Nanobody variants against a sigma-70 region 4 domain protein

Target, RNA polymerase sigma-70 region 4 domain-containing protein from Bacillota: MKNILYDGYLGPRLPREVQLKRVQRVMQEELTPLQRETLIAFYFQEQTLTQIAADRGVNKSTVCRTLKRAEAKLRRYLKY

Starting nanobody, numbered sequentially rather than by an antibody scheme: QVQLQESGGGLVQPGGSLRLSCAASGFSLDGYSMSWVRQAPGEGREWVSYIDGYDGEKYYADSVKGRFTIARDNVKNTLYLLMDSLKSDDTAVYYCARLLFGLPPELGYGGLAVWGQGTQVTVSS

Backbone model:
């Protein structure tokens, strides 16, 4: 992870709505349906990892791996 | 509602130690990537530490590596920053942040994070 002191900017450089639109675009264009649905369930519907796993009949670790892969794609496409 | 509340700051002499706490309410920390970020008077925010929500991998800024430790306690629903060998340069308000989609604040997506109110750490004789 990069040291962020290099330019002194840490807070949002763009309005929050623009930040969210950029993230939503990558979600729609680059993630699989499962990856997108899992991010929505965890982050927007605020379901627990355990609840998501139970609803899908899978282990919690499977949900965690799906989240991690989705997050890695987002970081890559949002230039991190 | 979803809230983060930092505590444990204070006045400490150089070389001293502090443990900061970040109590989460309204959600479970389990699965969320979290960061500590600090802001010295008159300066921009500096990323301090990050813990991955999935595997618990820990990352530190070079300025604190070897001196600070991030830790998470899912039972107490609390994030910690253990600070050792404190220097005057560590004087700052320390914030914890719950990251949306694991996006670290240095990418410029800090407006999507949930931030605490901050706790003051002062390292001075």

All structures and effects described here came from computation, and none was measured in an experiment.

1. The first candidate combined p.Gly31Asn in the binder's CDR1 with p.Gly102Leu in CDR3. Gly31 had grazed target Phe42, Tyr43 and Leu49, and Gly102 had grazed target Tyr43, Glu71 and Arg75. Predicted binding was much weaker, so the starting design remained the baseline. No reliable complex emerged. Either new side chain may have crowded the interface, but their effects could not be separated.

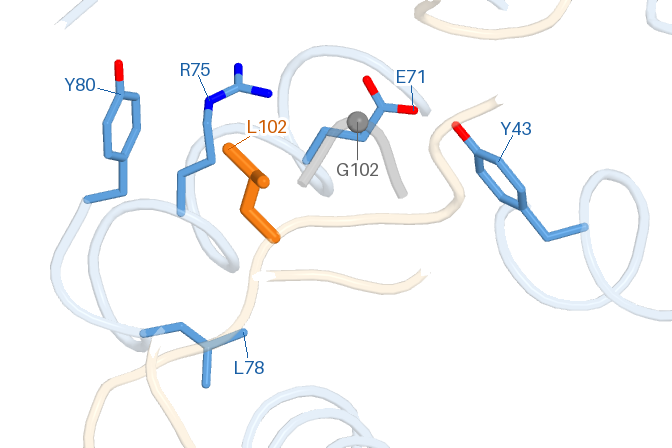
The p.Gly102Leu swap laid onto the earlier pose, with the old residue gray, the new one orange and target residues, including Tyr43, Glu71 and Arg75, blue. The close-ups each come from a single predicted structure, whose polar contacts are dashed; only those that persist from model to model count as bonds in the text.

2. The swap p.Leu107Ile altered a CDR3 residue in light contact with target Lys79 and Tyr80. It was predicted to be tolerated, with no real change, and the baseline was kept. Ile107 brushed target Arg75 and Tyr80, suggesting that side-chain branching mattered little at so peripheral a position.

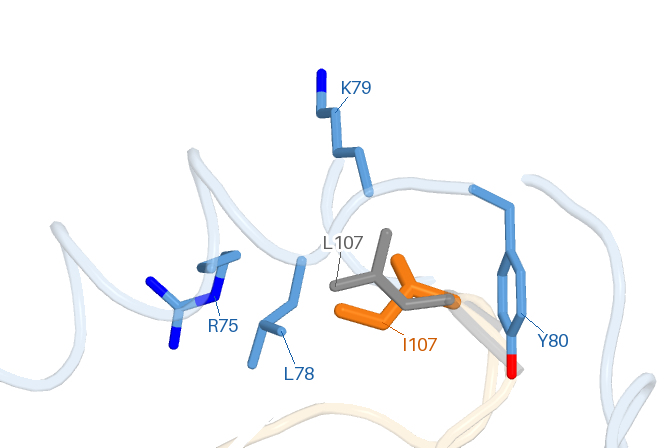
The p.Leu107Ile swap beside target Arg75, Leu78, Lys79 and Tyr80.

3. This candidate paired p.Phe101Gln with p.Tyr109Thr in CDR3. Phe101 had nestled among target Val23, Met27, Leu39, Tyr43, Phe44 and Leu74, while Tyr109 had lain against target Gln19, Val23 and Leu78 and hydrogen-bonded to Arg22. The pair came out far behind in the prediction. The binder could not be placed with confidence, probably because smaller polar groups were poor substitutes for two rings on a largely hydrophobic surface.

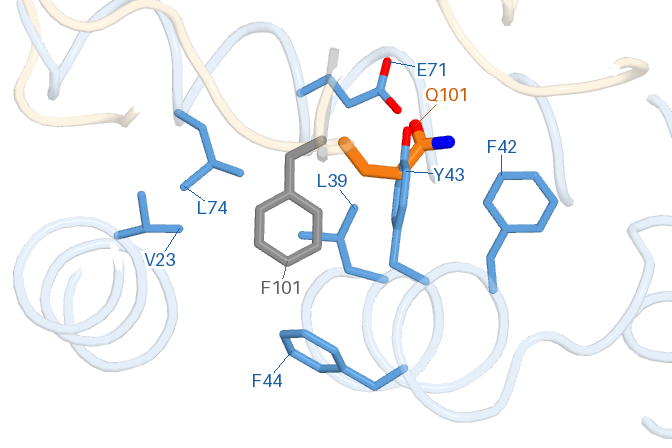
The p.Phe101Gln swap on the earlier pose, among target Val23, Leu39, Tyr43, Phe44 and Leu74.

4. With p.Gly102Ser, the binder glycine skimming target Tyr43, Glu71 and Arg75 was changed alone. The swap was predicted to be severely damaging and was dropped. It gave no trustworthy pose. Since serine is small, the loop may have needed either very close clearance here or a backbone conformation that glycine adopts most easily.

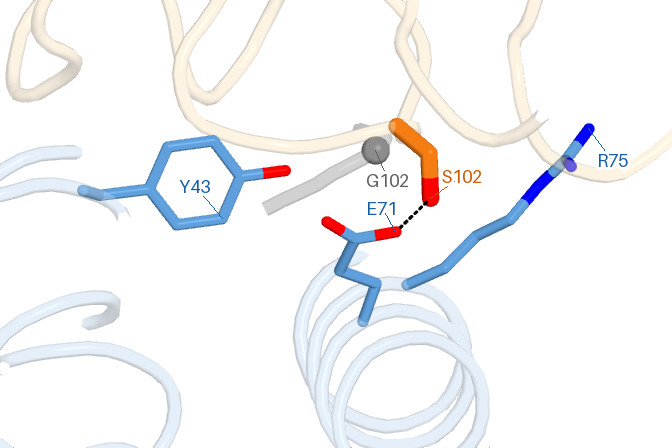
The p.Gly102Ser swap near target Tyr43, Glu71 and Arg75.

5. The swap p.Phe101Ile replaced the binder ring seated in the target pocket around Val23, Leu39 and Leu74. Predicted binding fell far below that of the baseline. The binding geometry was left uncertain, but hydrophobicity alone seemed insufficient: a shorter, beta-branched side chain may not have filled the space occupied by a flat ring.

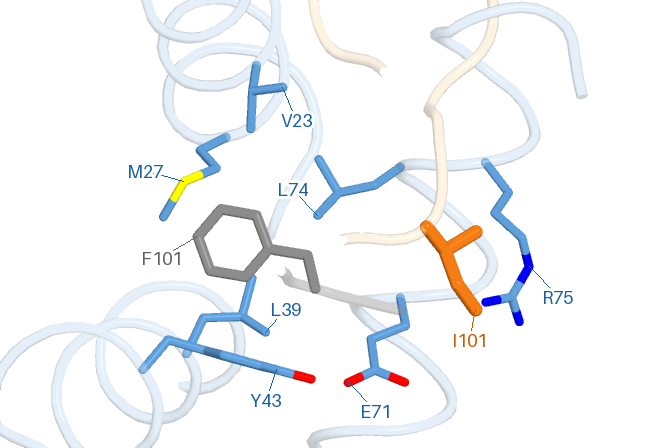
The p.Phe101Ile swap on the earlier pose, with target Val23, Met27, Leu39, Tyr43 and Leu74.

6. In p.Phe101Trp, the same pocket residue, whose target neighbors also included Met27, Tyr43 and Phe44, became a larger aromatic. This candidate finished far behind in the prediction. No dependable arrangement of the chains was found. The indole was plausibly too bulky, or differently shaped from the space available.

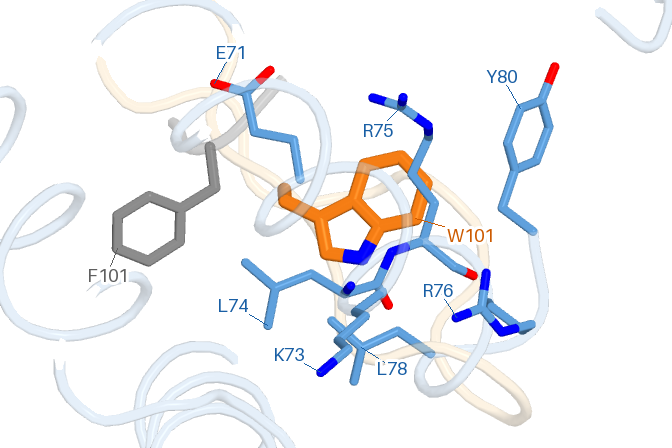
The p.Phe101Trp swap overlaid on the earlier pose, near target Glu71, Leu74, Arg75 and Leu78.

7. The swap p.Tyr109Phe removed the hydroxyl from the binder residue that hydrogen-bonded to target Arg22 and rested on Gln19, Val23 and Leu78. Predicted binding was weaker, and tyrosine stayed. The new contacts could not be assigned reliably. Phenylalanine retains the ring but cannot make the side-chain hydrogen bond, so that polar link probably contributed.

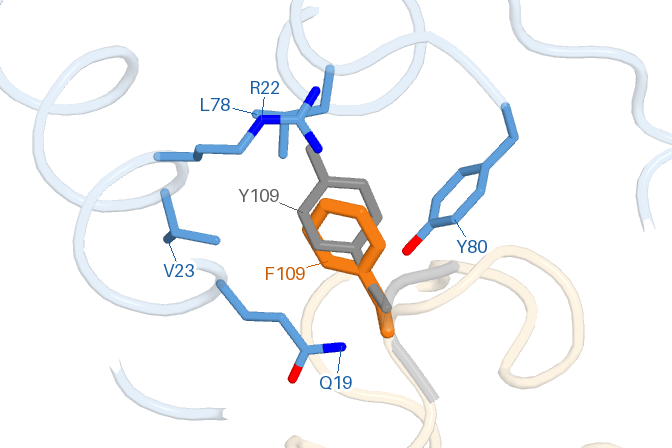
The p.Tyr109Phe swap with target Gln19, Arg22, Val23 and Leu78.

8. With p.Phe101Leu, an aliphatic side chain replaced the binder phenylalanine enclosed by target Val23, Met27, Leu39 and their neighbors. It was predicted to be highly damaging. The complex was not modelled convincingly. Together with isoleucine and tryptophan, leucine suggested that the pocket selected for phenylalanine's particular size and shape.

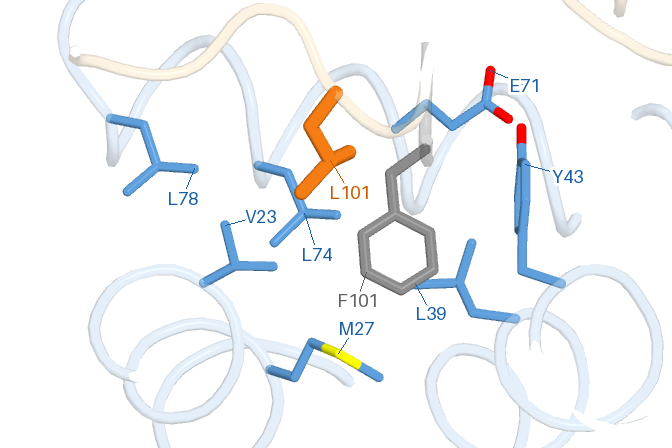
The p.Phe101Leu swap on the earlier pose, amid target Val23, Met27, Leu39, Tyr43 and Leu74.

9. The swap p.Glu106Tyr changed a CDR3 glutamate that leaned on target Ile4. The candidate came out ahead in the prediction and became the baseline. Tyr106 only brushed target Tyr9, Leu10 and Gly11. Elsewhere, binder Arg98 gained a salt bridge to target Glu46, binder Gly108 a backbone-to-backbone hydrogen bond with target Leu10, and binder Leu112 contact with target Arg16. The benefit may therefore have been indirect, through better seating of CDR3.

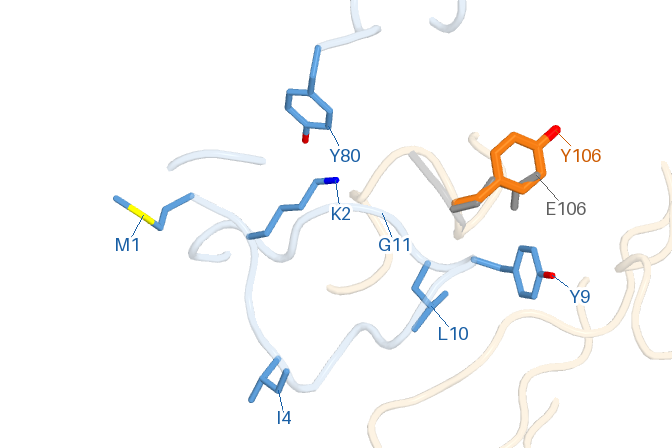
The p.Glu106Tyr swap near target Ile4, Tyr9, Leu10 and Gly11.

10. In the new baseline, the backbone of binder Gly102 hydrogen-bonded to target Tyr43, and p.Gly102Arg placed a long, positively charged side chain there. Predicted binding was far weaker. No credible pose resulted. Any attraction to nearby target Glu71 apparently failed to offset crowding or backbone strain.

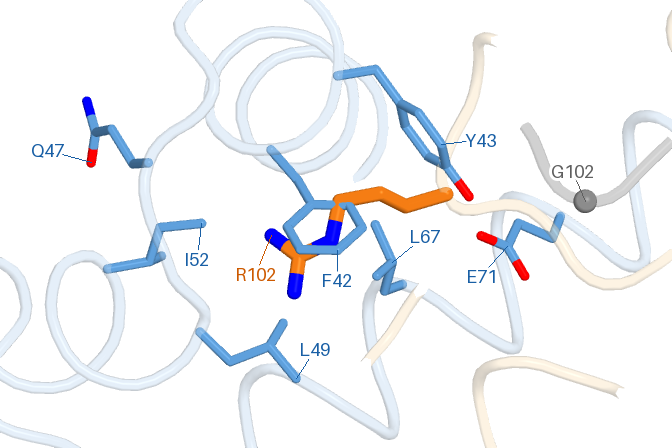
The p.Gly102Arg swap on the earlier pose, with target Phe42, Tyr43, Leu49 and Glu71.

11. The swap p.Gly111Tyr added a ring to a CDR3 residue whose backbone hydrogen-bonded to target Arg16 and Gln19. Predicted binding was essentially unchanged, and the swap was not carried forward. The binder shifted, with Tyr111 lying against target Pro12 and Gln19 in place of those bonds, and binder Gly108 lost its bond to target Leu10. New packing seemed roughly to balance lost hydrogen bonding.

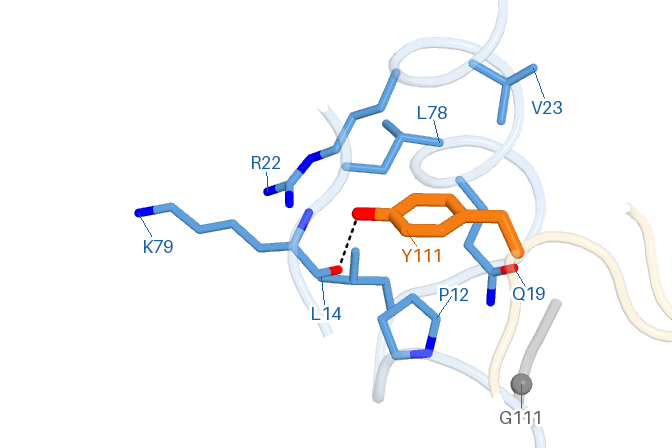
The p.Gly111Tyr swap, with the old binder laid onto the new pose, near target Pro12, Leu14 and Gln19.

12. In CDR1, p.Asp30Leu replaced an aspartate salt-bridged to target Lys60. The prediction put this candidate far behind the baseline. Its placement on the target was unresolved. Leucine is of broadly similar size but cannot pair with lysine, which pointed to the charge interaction as a likely anchor.

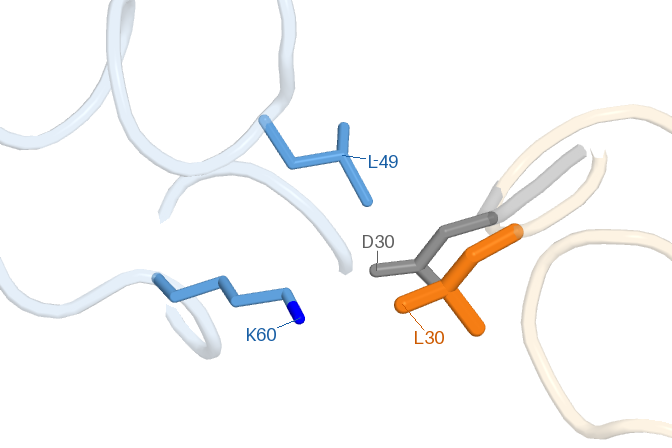
The p.Asp30Leu swap on the earlier pose, beside target Leu49 and Lys60.

13. This candidate combined p.Gly56Asp and p.Glu57Asp, at CDR2 positions with no persistent target contact. The pair was predicted to be advantageous, and both entered the baseline. Neither aspartate engaged the target steadily, but binder Tyr54 gained contact with target Leu67 and Glu71, including a hydrogen bond to the latter. A change in loop conformation could have been responsible, though neither swap could be credited alone.

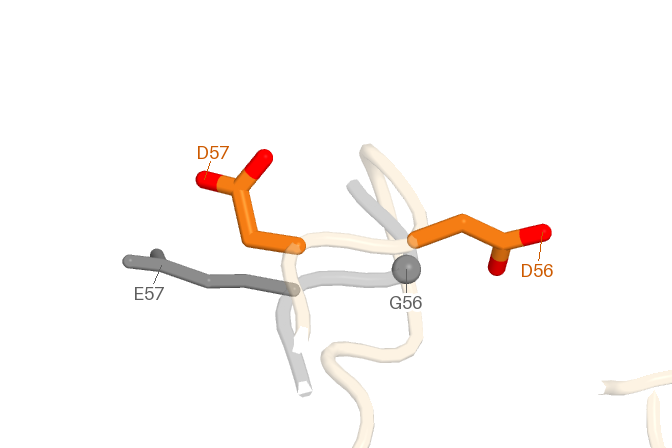
The p.Gly56Asp and p.Glu57Asp swaps, with no target residue near enough to be drawn.

14. The swap p.Tyr32Met changed a CDR1 residue that rested on target Phe42 and Tyr43 and hydrogen-bonded to the Phe42 backbone. Binding was predicted to be weaker, so the baseline stood. Met32 still met both residues but lacked the hydrogen bond, and binder Tyr54 lost its contacts with target Leu67 and Glu71. Tyr32 may thus have helped position the neighboring loop as well as its own.

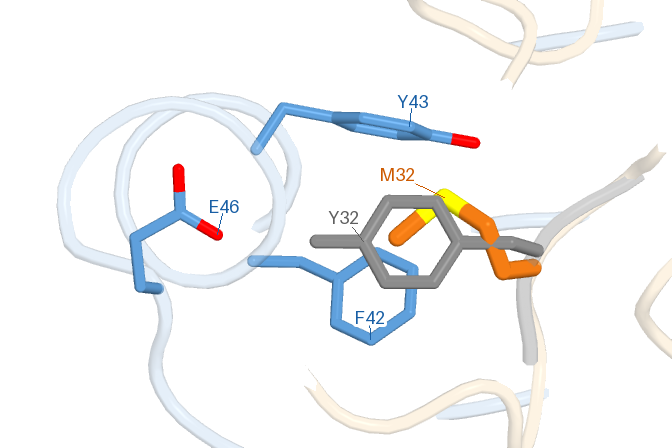
The p.Tyr32Met swap beside target Phe42, Tyr43 and Glu46.

15. With p.Pro105Phe, an aromatic residue replaced a CDR3 proline in glancing contact with target Leu10. The candidate came out behind in the prediction. Phe105 pressed more fully on Leu10, binder Leu107 settled against target Lys79, and the binder Gly108 backbone bonded to target Gln19, while binder Tyr109 lost contact with target Tyr80. These contacts did not readily explain the result; proline's rigidity may have supported the loop.

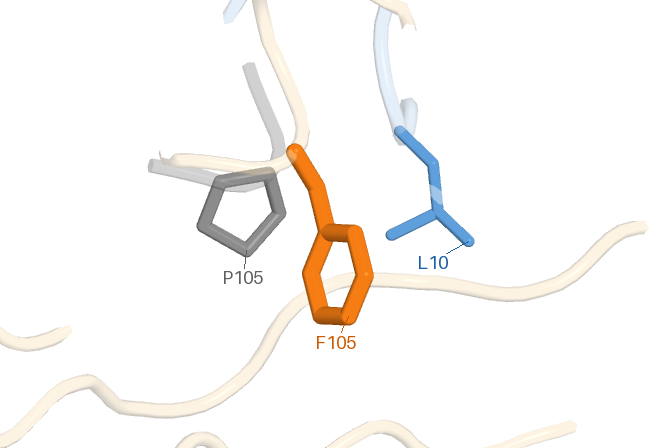
The p.Pro105Phe swap next to target Leu10.

16. The swap p.Gly102Tyr put a ring on the binder glycine whose backbone bonded to target Tyr43. It was predicted to be very damaging. No well-defined complex was obtained, consistent with the steric or backbone restriction inferred from serine and arginine.

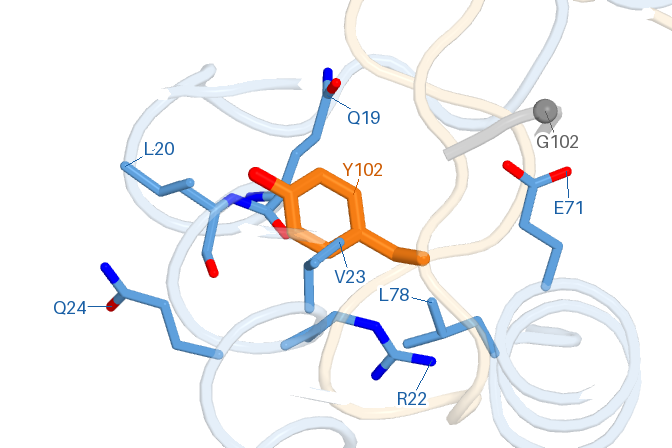
The p.Gly102Tyr swap on the earlier pose, with target Gln19, Val23, Glu71 and Leu78.

17. In CDR2, p.Tyr54Leu replaced a residue that lay across target Cys64, Leu67, Lys68 and Glu71 and hydrogen-bonded to Glu71. Predicted binding was stronger, and this candidate became the baseline. Leu54 kept the first three contacts but not Glu71, and binder Asp52 now sat close to that like-charged target residue. The contacts alone did not account for the gain. Perhaps compact leucine better fitted the nonpolar patch formed by Cys64, Leu67 and the Lys68 carbon chain.

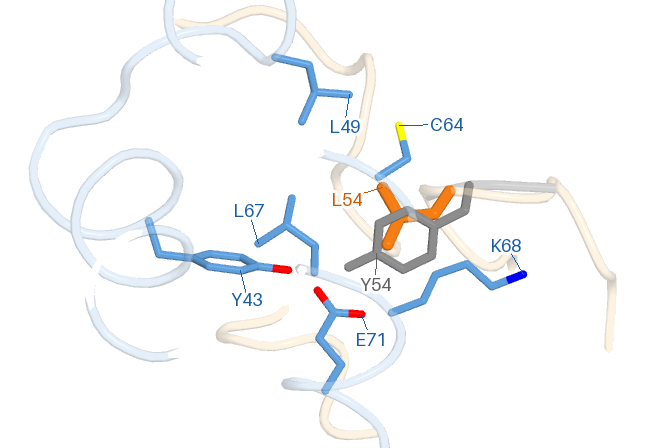
The p.Tyr54Leu swap with target Cys64, Leu67, Lys68 and Glu71.

18. The swap p.Gly102Thr altered the binder glycine, which now made only faint contact with target Tyr43, Glu71 and Arg75. The candidate fell far behind in the prediction. Thr102 met target Arg75 and hydrogen-bonded to it, but the binder moved. Despite some new contacts elsewhere, binder Phe101 lost target Met27 and binder Leu103 lost target Arg75. Making room for threonine had probably unseated its hydrophobic neighbors.

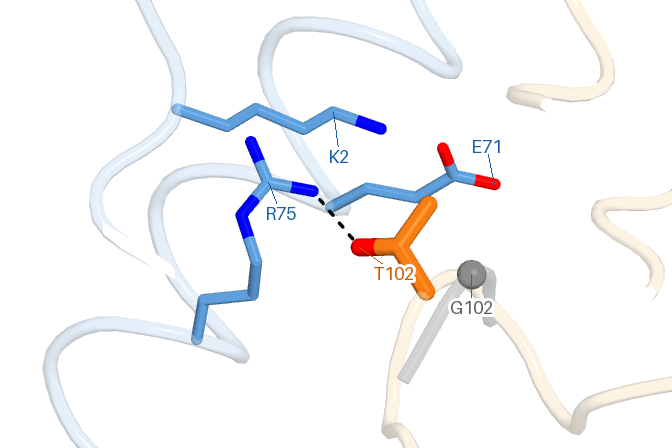
The p.Gly102Thr swap near target Lys2, Glu71 and Arg75.

19. This candidate joined p.Leu103Ile with p.Tyr106Val in CDR3. Leu103 had rested against target Arg75 and Leu78, whereas Tyr106 by now had no lasting target contact. Predicted binding was much weaker, and neither swap was kept. Ile103 retained only Leu78. Val106 met target Leu5, Tyr6 and Leu10, binder Trp47 and Tyr59 reached target Tyr6, and the binder Leu112 backbone bonded to target Gln19. Losing the Arg75 contact may have outweighed these additions, but neither swap was tested alone.

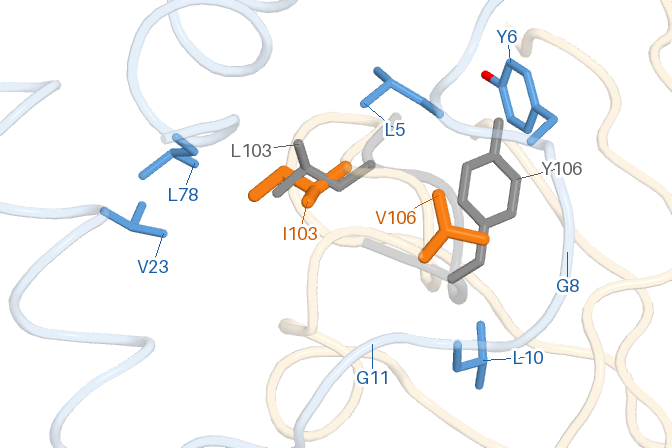
The p.Leu103Ile and p.Tyr106Val swaps with target Leu5, Tyr6, Leu10 and Leu78.

The best design overall was candidate 17, carrying p.Tyr54Leu, p.Gly56Asp, p.Glu57Asp and p.Glu106Tyr. Its interface was modelled with confidence, and its predicted binding was far stronger than that of the starting nanobody.

Final sequence: QVQLQESGGGLVQPGGSLRLSCAASGFSLDGYSMSWVRQAPGEGREWVSYIDGLDDDKYYADSVKGRFTIARDNVKNTLYLLMDSLKSDDTAVYYCARLLFGLPPYLGYGGLAVWGQGTQVTVSS

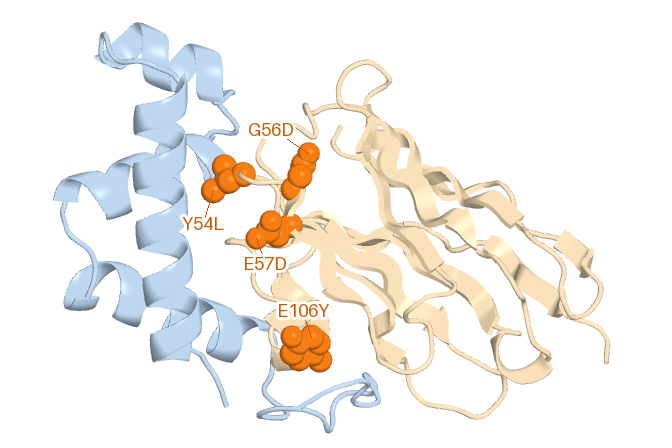
The whole final complex, with the target pale blue, the binder pale orange and side chains that differ from the start as orange spheres.

Against this target, the predictions favored a binder centered on Phe101, filling the pocket of target Val23, Met27, Leu39, Tyr43, Phe44 and Leu74, with glycine beside it at 102. Hydrophobic support in the final model came from binder Leu100 on target Tyr43, binder Leu103 on target Arg75 and Leu78, and binder Leu112 on target Arg16, Gln19 and Leu20.

Around that core, the predictions preferred tyrosines that both packed and hydrogen-bonded, at binder position 32 facing target Phe42 and at 109 facing target Arg22. They also favored an acidic residue at binder position 30 opposite target Lys60, and leucine at 54 against target Cys64, Leu67 and Lys68. Salt bridges from binder Asp55 and Arg98 to target Lys68 and Glu46, respectively, were present but not tested directly. Binder Tyr106 and the Asp56–Asp57 pair appeared to help indirectly.

The changes to avoid, by these predictions, were resizing or reshaping binder Phe101, adding a side chain at 102, removing the polar links at 30, 32 or 109, and exchanging Pro105 for a bulky aromatic. Extra peripheral contacts did not by themselves ensure stronger predicted binding.